Refining a minibinder against a DUF2513 domain-containing protein

The target is a DUF2513 domain-containing protein from Bacillaceae.

Target sequence: MKRDMELIRNLLFIIEEQENDCQQLNIPSGYEKEVVVYHLKLLEQANYLENVIRYADNEAYIIRSSITWIGHEFLGSIRNDTNWSKIKGKFGTEINKIPIAVLSSVAIELSKQWAFSKLGLSSK

Starting minibinder: NLEEELFNLFVQMYKRLKKAEEEGGEEVSEEEVEEALKLFRENGEEDFAEILKQRFEKYKKRRAQ

Predicted starting complex, target first:
């Protein structure tokens, strides 16, 4: 299975919106459970999530998922839809292959530019 | 061991509720669910209790329709 950054972003939004860390065993509709579990594990390896996943009868049960401090910072950098569209435009299909640290750095820079614009601090 | 038995009970109850919700025919006793919730909480399995409770609420909503 391959990394899908659109799914990663969507999963982070879904988990953020939960009332508590253990509200669901099946996080998104429209995706295969195996693909979702794969991405939850990738996010845990990146230290963006902490998960408790148990197995019975070859089926995964997602008991708990919570976003780490670093995970919240990463989500914040990619939250803005306009900036996210710019990032996707810049990287195209490579967005799924580039190191997360590189993606995060670009996202943070765009977020700073957006914030400065909103505050009227555009450089001349 | 107790931890494995509690997880097996959780899976059994979860599967029963999911199937009853999807098929709409076979009822799941509220008393049986409450007994399981009590057992999980008494043994420190708050996560199993919360998930099962959420699934039971979904089951009740579907039956009320």
């Amino acid at each position: 299975m391959k990394r899908d950054m659109e799914l990663i972003r969507n999963l982070l939004f879904i988990i953020e919106e939960q009332e508590n860390d253990c509200q669901q065993l099946n996080i998104p509709s429209g995706y295969e459970k195996e693909v979702v579990v794969y991405h939850l594990k990738l996010l845990e390896q990146a230290n963006y999530l902490e998960n408790v996943i148990r197995y019975a009868d070859n089926e995964a049960y997602i008991i708990r998922s919570s976003i780490t401090w670093i995970g919240h910072e990463f989500l914040g950098s990619i939250r803005n839809d306009t900036n996210w569209s710019k990032i996707k435009g810049k990287f195209g299909t490579e967005i799924n292959k580039i190191p997360i640290a590189v993606l995060s750095s670009v996202a943070i820079e765009l977020s700073k530019q957006w914030a400065f614009s909103k505050l009227g601090l555009s450089s001349k | 061991n107790l931890e494995e038995e509690l997880f097996n009970l959780f899976v059994q109850m979860y599967k029963r509720l999911k199937k009853a919700e999807e098929e709409g025919g076979e009822e799941v006793s509220e008393e049986e669910v409450e007994e399981a919730l009590k057992l999980f909480r008494e043994n420190g399995e708050e996560d199993f209790a919360e998930i099962l409770k959420q699934r039971f609420e979904k089951y009740k909503k579907r039956r009320a329709q």

Every structure and binding outcome here is a computational prediction, and none comes from an experiment.

Step 1. Q: How does F7Y alter the binder's predicted interaction with the target? A: It is greatly diminished, so the starting design remains the reference, the best design so far. Phe7, on the binder's first helix, lies against the target's Arg54, Tyr55 and Ala56. With tyrosine there, the binder has no reliable placement. This stretch of target strand may have no room for the added hydroxyl.

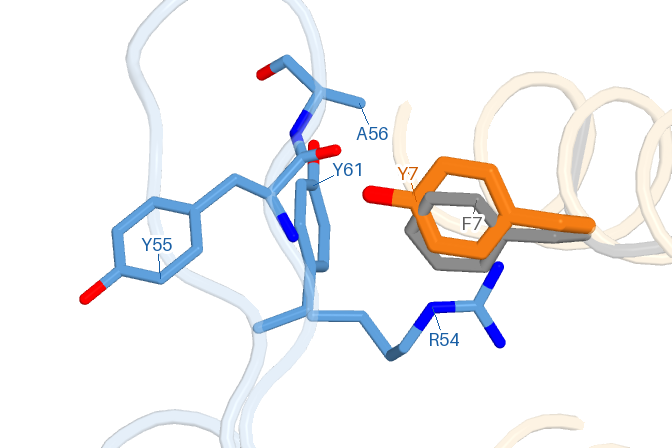
F7Y overlaid on the reference pose, with the old side chain gray, the new one orange, and target Arg54, Tyr55, Ala56 and Tyr61 blue. Here and below, any dashes link polar atoms that lie close in one sampled model; a bond that most other predictions lack is treated as absent in the text.

Step 2. Q: Is predicted binding gained or reduced with Y14M? A: Neither; it's about the same, and the reference stays. Tyr14, on the binder's first helix, rests against target Tyr61, whereas methionine only grazes that ring and target Gln24. Binder Asp47 also picks up packing against target Arg64. An aromatic ring seems dispensable at position 14.

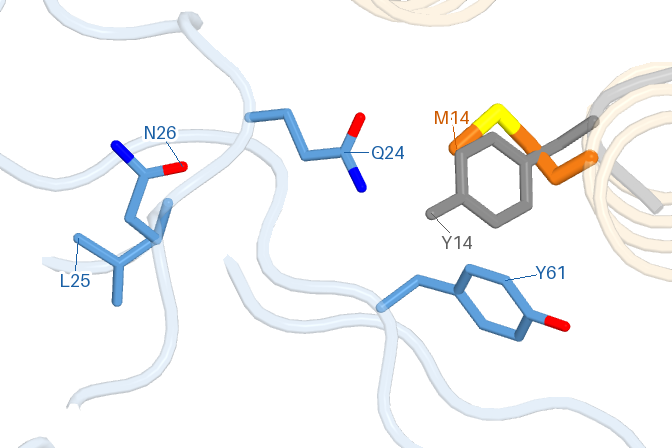
Y14M beside target Gln24, Leu25, Asn26 and Tyr61.

Step 3. Q: Does K18S weaken or strengthen modelled binding? A: It weakens it, and the change is dropped. Lys18, on the binder's first helix, has no consistent contact with the target, yet the serine variant cannot be placed with confidence. The contacts don't explain this loss.

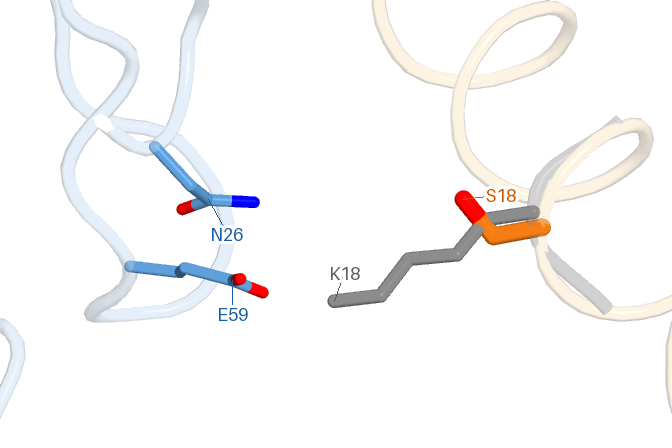
K18S overlaid on the reference pose, with target Asn26 and Glu59.

Step 4. Q: Would Y14W with E50W help or hurt the predicted interaction? A: Hurt, badly, and neither is kept. In the reference, binder Tyr14 meets target Tyr61, while Glu50 on the binder's third helix hydrogen-bonds to target Asn20 and touches target Cys22. The variant finds no convincing binding position. Tryptophan's bulk could crowd either site, but the two changes can't be judged separately.

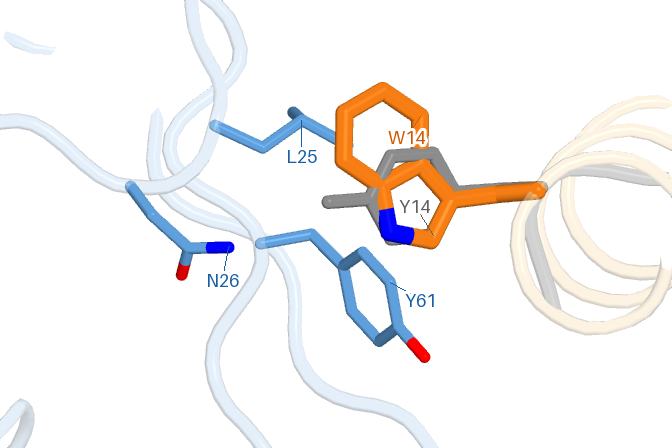
Y14W overlaid on the reference pose, with target Leu25, Asn26 and Tyr61.

Step 5. Q: How do F7D and E50K alter the computed interaction? A: It is sharply diminished, so both are discarded. One replaces the binder's ring against target Arg54, Tyr55 and Ala56 with a small acid, and the other reverses a charge beside target Asn20 and Cys22. No dependable complex emerges. Losing the ring's packing is a plausible cause, though the lysine may contribute.

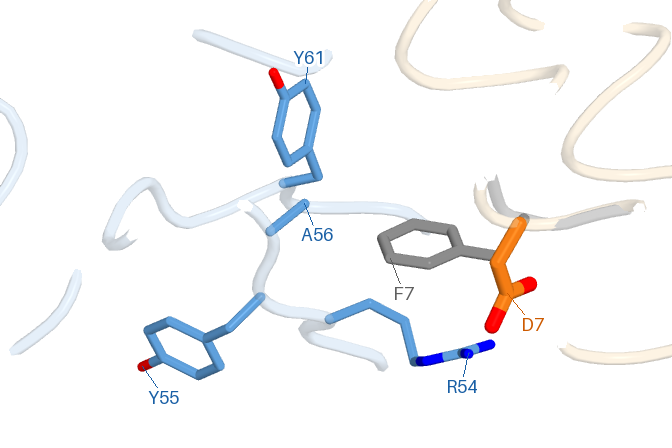
F7D overlaid on the reference pose, with target Arg54, Tyr55, Ala56 and Tyr61.

Step 6. Q: Is predicted binding gained or reduced with F10W? A: Neither; it's essentially unchanged, and the binder keeps Phe10. This first-helix residue sits against target Ile63, and tryptophan reaches target Tyr61 as well. There appears to be room for a larger ring, but the extra contact brings no clear benefit.

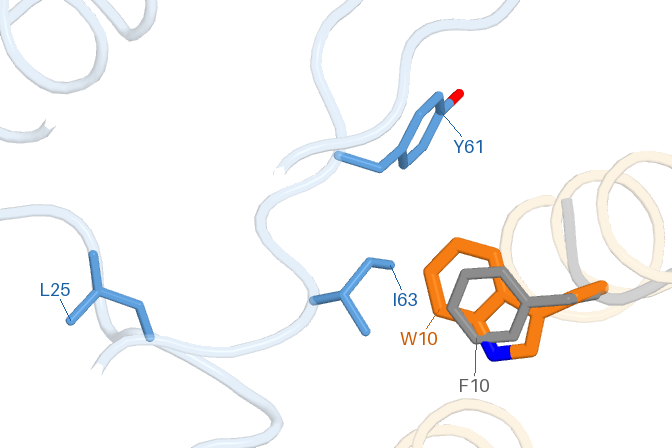
F10W beside target Leu25, Tyr61 and Ile63.

Step 7. Q: Do I51L and K61A weaken or strengthen modelled binding? A: Neither; it's steady, and the reference stays. Both lie on the binder's third helix, where position 61 has no lasting target contact before or after. Leu51 keeps isoleucine's contacts with target Cys22 and Ile63 and adds Gln23. Elsewhere, binder Tyr14 gains a hydrogen bond to target Gln24, binder Gln54 gains one to the backbone of target Cys22, and binder Asp47 settles against target Arg64. More contacts need not mean a better prediction.

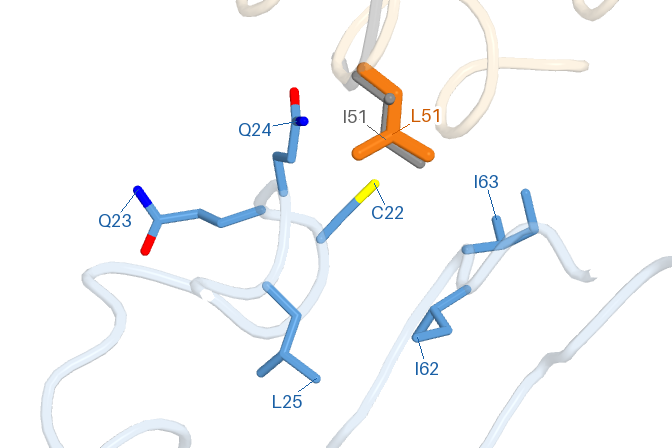
I51L among target Cys22, Gln23, Gln24, Leu25, Ile62 and Ile63.

Step 8. Q: Would K15R with I51L help or hurt the predicted interaction? A: Help, and both enter the reference. On the binder's first helix, Lys15 forms a salt bridge with target Asp57. Arg15 keeps it, adds one with target Glu59 and hydrogen-bonds to target Tyr61. Leu51's contacts and the gains elsewhere repeat those of step 7, while binder Phe48 loses its packing against target Ile63. Arginine's broad charged tip can serve several partners, which may explain the gain, but K15R is not tested alone.

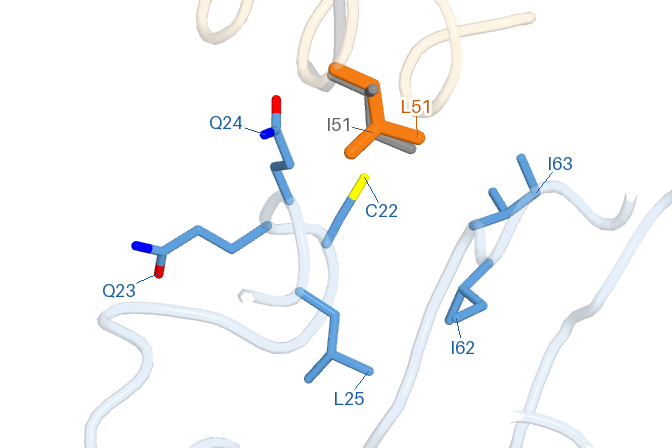
I51L with target Cys22, Gln23, Gln24, Leu25, Ile62 and Ile63.

Step 9. Q: How does F40L alter the computed interaction? A: It leaves it much as it was, and isn't adopted. Position 40, on the binder's second helix, makes no regular target contact with either side chain. Binder Phe10 gains contact with target Tyr61, and binder Phe48 with target Ile63, to little effect.

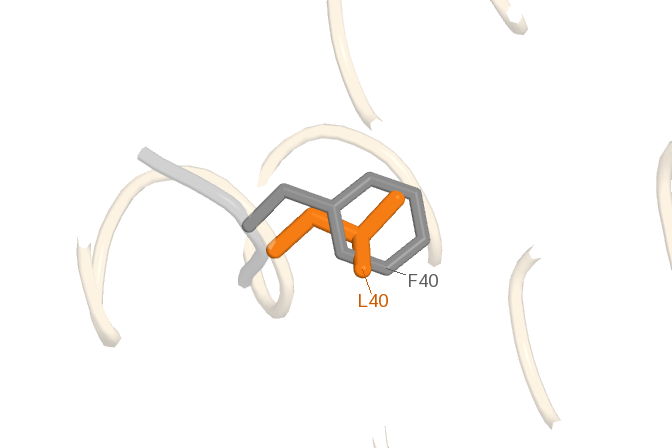
F40L, with no target residue close enough to draw.

Step 10. Q: Is predicted binding gained or reduced with R15M and E50N? A: Much reduced, and both are dropped. The variant has no trustworthy placement. Methionine cannot reproduce the bonds from binder Arg15 to target Asp57, Glu59 and Tyr61, a likely reason for the loss. However, asparagine also replaces binder Glu50 beside target Cys22, so the cause isn't isolated.

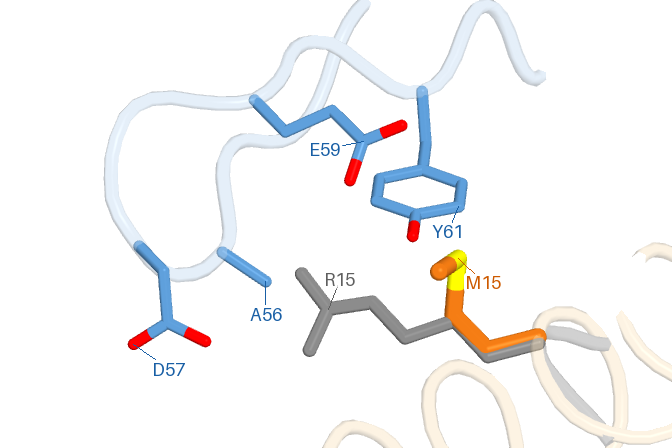
R15M overlaid on the reference pose, with target Ala56, Asp57, Glu59 and Tyr61.

Step 11. Q: Does Y14Q weaken or strengthen modelled binding? A: It strengthens it, and joins the reference. Binder Gln14 still leans on target Tyr61 but gives up tyrosine's hydrogen bond to target Gln24. Meanwhile, binder Phe10 gains packing against target Tyr61 and Ile63, and binder Phe48 returns to that same Ile63. A slimmer side chain may let its neighbours settle. Since methionine brings no gain in step 2, glutamine's polarity or the intervening changes may matter too.

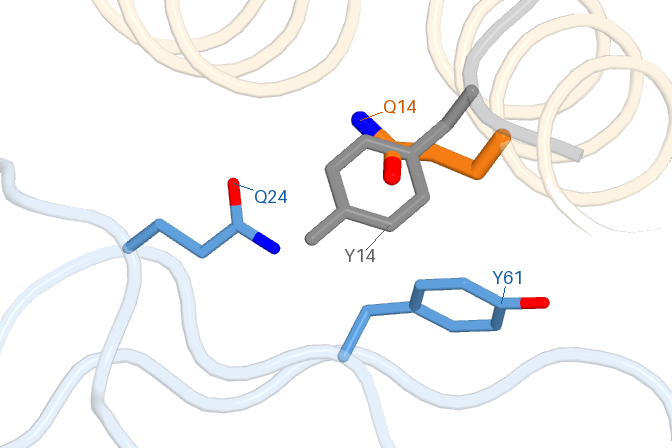
Y14Q beside target Gln24 and Tyr61.

Step 12. Q: Would N8Q help or hurt the predicted interaction? A: Neither, really, so the binder keeps Asn8. This first-helix residue has no stable partner on the target. The longer glutamine just brushes target Ala56, probably too lightly to matter, and binder Phe48 eases off target Ile63.

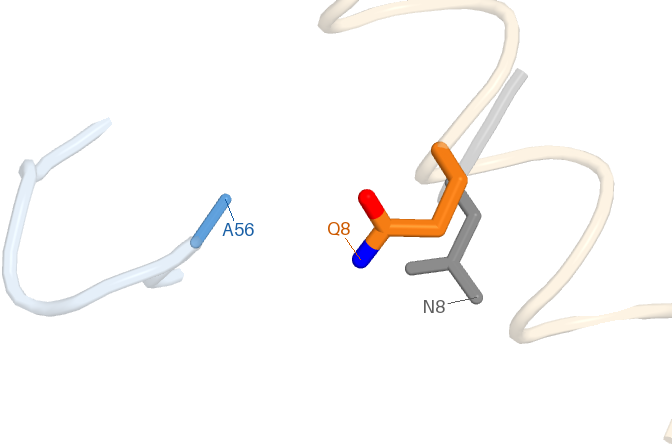
N8Q near target Ala56.

Step 13. Q: How does D47E alter the computed interaction? A: It is diminished, so Asp47 stays on the binder's third helix. Both acids fit against the target's Cys22, Ile63 and Arg64, and both form a salt bridge with that arginine. The contacts therefore don't account for the loss. Perhaps glutamate's extra carbon makes the same arrangement more strained.

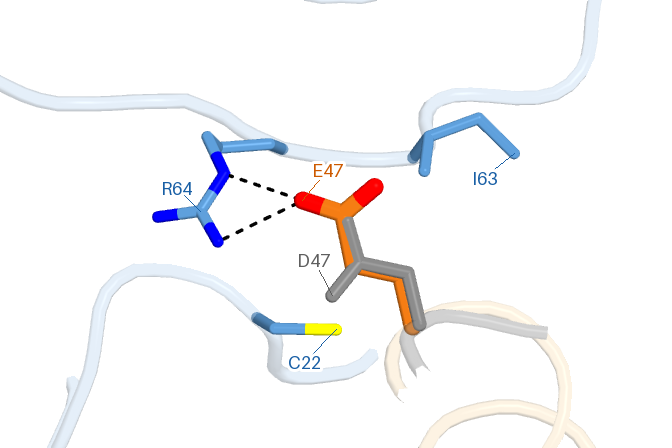
D47E beside target Cys22, Ile63 and Arg64.

Step 14. Q: Is predicted binding gained or reduced with E3L and L51Q? A: Greatly reduced, and neither is kept. Glu3, on the binder's first helix, forms a salt bridge with target Arg54, which leucine only skims. Binder Gln51 still meets target Cys22 and Ile63, trades Gln23 for Gln24, and hydrogen-bonds to the target backbone at Cys22, Ile62 and Ile63. Binder Gln54 loses its own bond to that Cys22. The new bonds may not repay the cost of burying a polar group, or the missing salt bridge may be to blame.

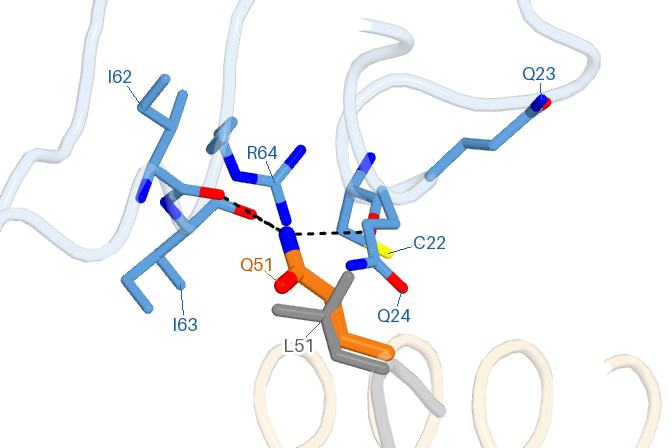
L51Q among target Cys22, Gln23, Gln24, Ile62, Ile63 and Arg64.

Step 15. Q: Does E50S weaken or strengthen modelled binding? A: It strengthens it, and the reference takes on Ser50. Binder Glu50 lies against target Cys22, which serine hardly reaches, and binder Phe48 loses packing against target Ile63. Nothing in these contacts explains the gain, though a small neutral residue may be easier to accommodate beside this target loop than a long charged one.

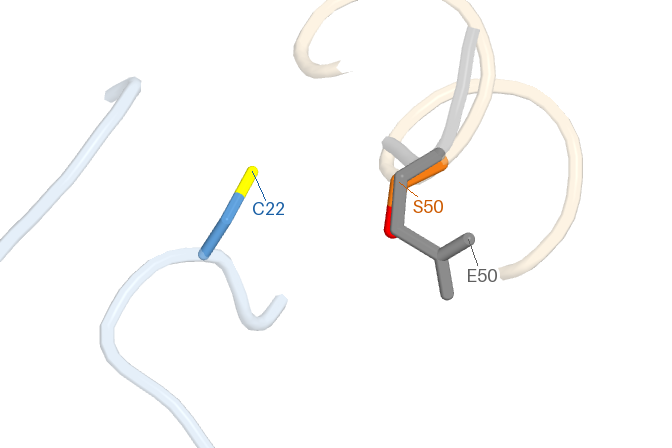
E50S near target Cys22.

Step 16. Q: Would F48Y help or hurt the predicted interaction? A: Neither, really, and the reference stands. Phe48, on the binder's third helix, only grazes target Arg54 and Ile63. Tyrosine hydrogen-bonds to the former and rests against the latter, but binder Glu3 loses its salt bridge to the same arginine. These effects may cancel.

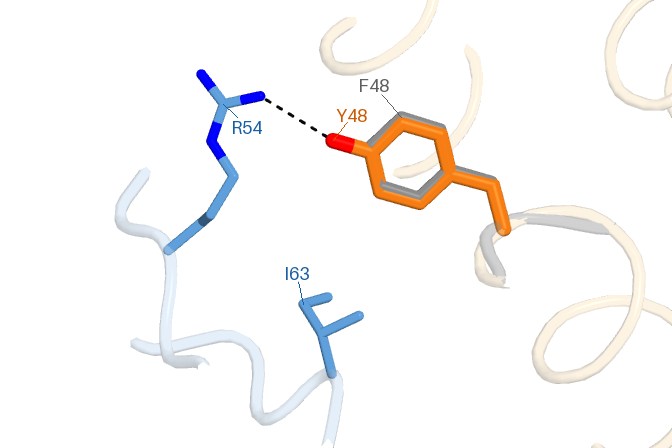
F48Y beside target Arg54 and Ile63.

Step 17. Q: How does F40L alter the computed interaction now that the binder carries Gln14 and Ser50? A: It again leaves it about the same, and is set aside. Neither side chain at this second-helix position engages the target consistently, although binder Phe48 regains its packing against target Ile63.

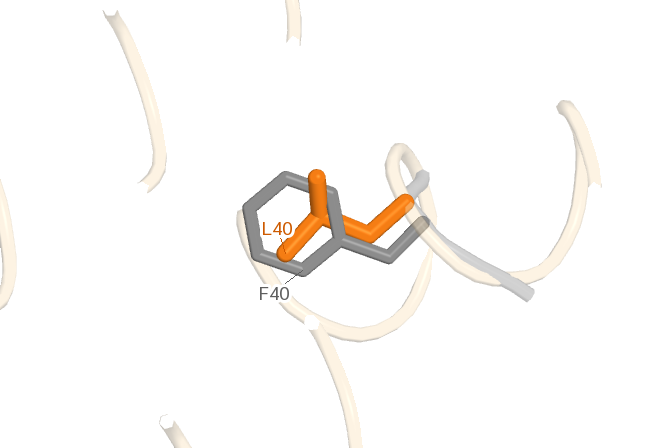
F40L, with no target residue near enough to show.

Step 18. Q: Is predicted binding gained or reduced with F7Y and L51F? A: Heavily reduced, and both are dropped. In the reference, binder Phe7 meets target Arg54, Tyr55, Ala56 and Tyr61, and binder Leu51 meets target Cys22, Gln23 and Ile63. The variant's placement is uncertain. F7Y alone causes a large loss in step 1 and could suffice here, so the effect of L51F remains unknown.

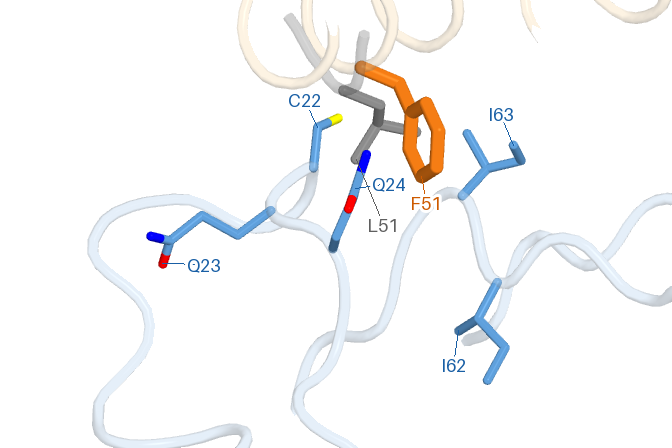
L51F among target Cys22, Gln23, Gln24, Ile62 and Ile63.

The best design overall carries Y14Q, K15R, E50S and I51L. It is predicted to bind far better than the start, with a confidently modelled interface.

Final sequence: NLEEELFNLFVQMQRRLKKAEEEGGEEVSEEEVEEALKLFRENGEEDFASLLKQRFEKYKKRRAQ

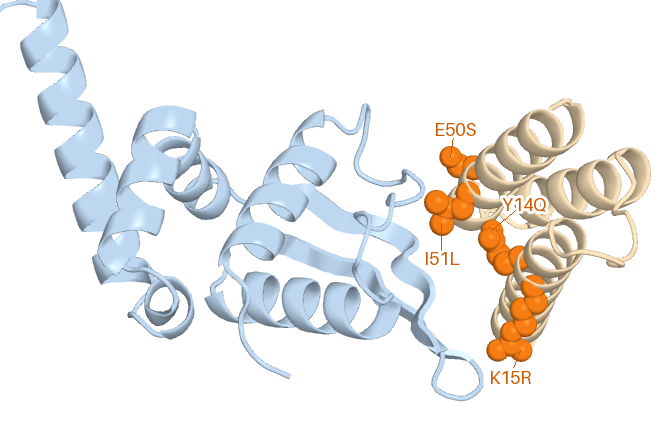
The final complex, with the target pale blue, the binder pale orange, and side chains that differ from the start as orange spheres.

So what does this target want? On the binder's first helix, the predictions favor nonpolar side chains against the target's strands. Phe7 covers target Arg54 to Ala56 and joins binder Phe10 and Val11 around target Tyr61. Next to that ring, glutamine does better than tyrosine at binder position 14. Complementary charges accompany this packing: binder Arg15 pairs with target Asp57 and Glu59, and binder Glu3 with target Arg54, though neither position is tested alone.

On the binder's third helix, the predictions favor a short acid, Asp47, against target Arg64, and serine over glutamate at position 50. The best design also sets the aliphatic Leu51 against target Cys22 and Ile63, while binder Gln54 and Arg55 contact the target loop from Cys22 to Gln24.

The predictions argue against tyrosine at binder position 7, serine at 18 and glutamate at 47, each harmful alone. Paired changes also cast doubt, less directly, on an acid at 7, tryptophan at 14 or 50, a polar residue at 51, and loss of the charge at 3 or 15. Extra contacts alone are a poor guide, since several variants add them with no gain in predicted binding.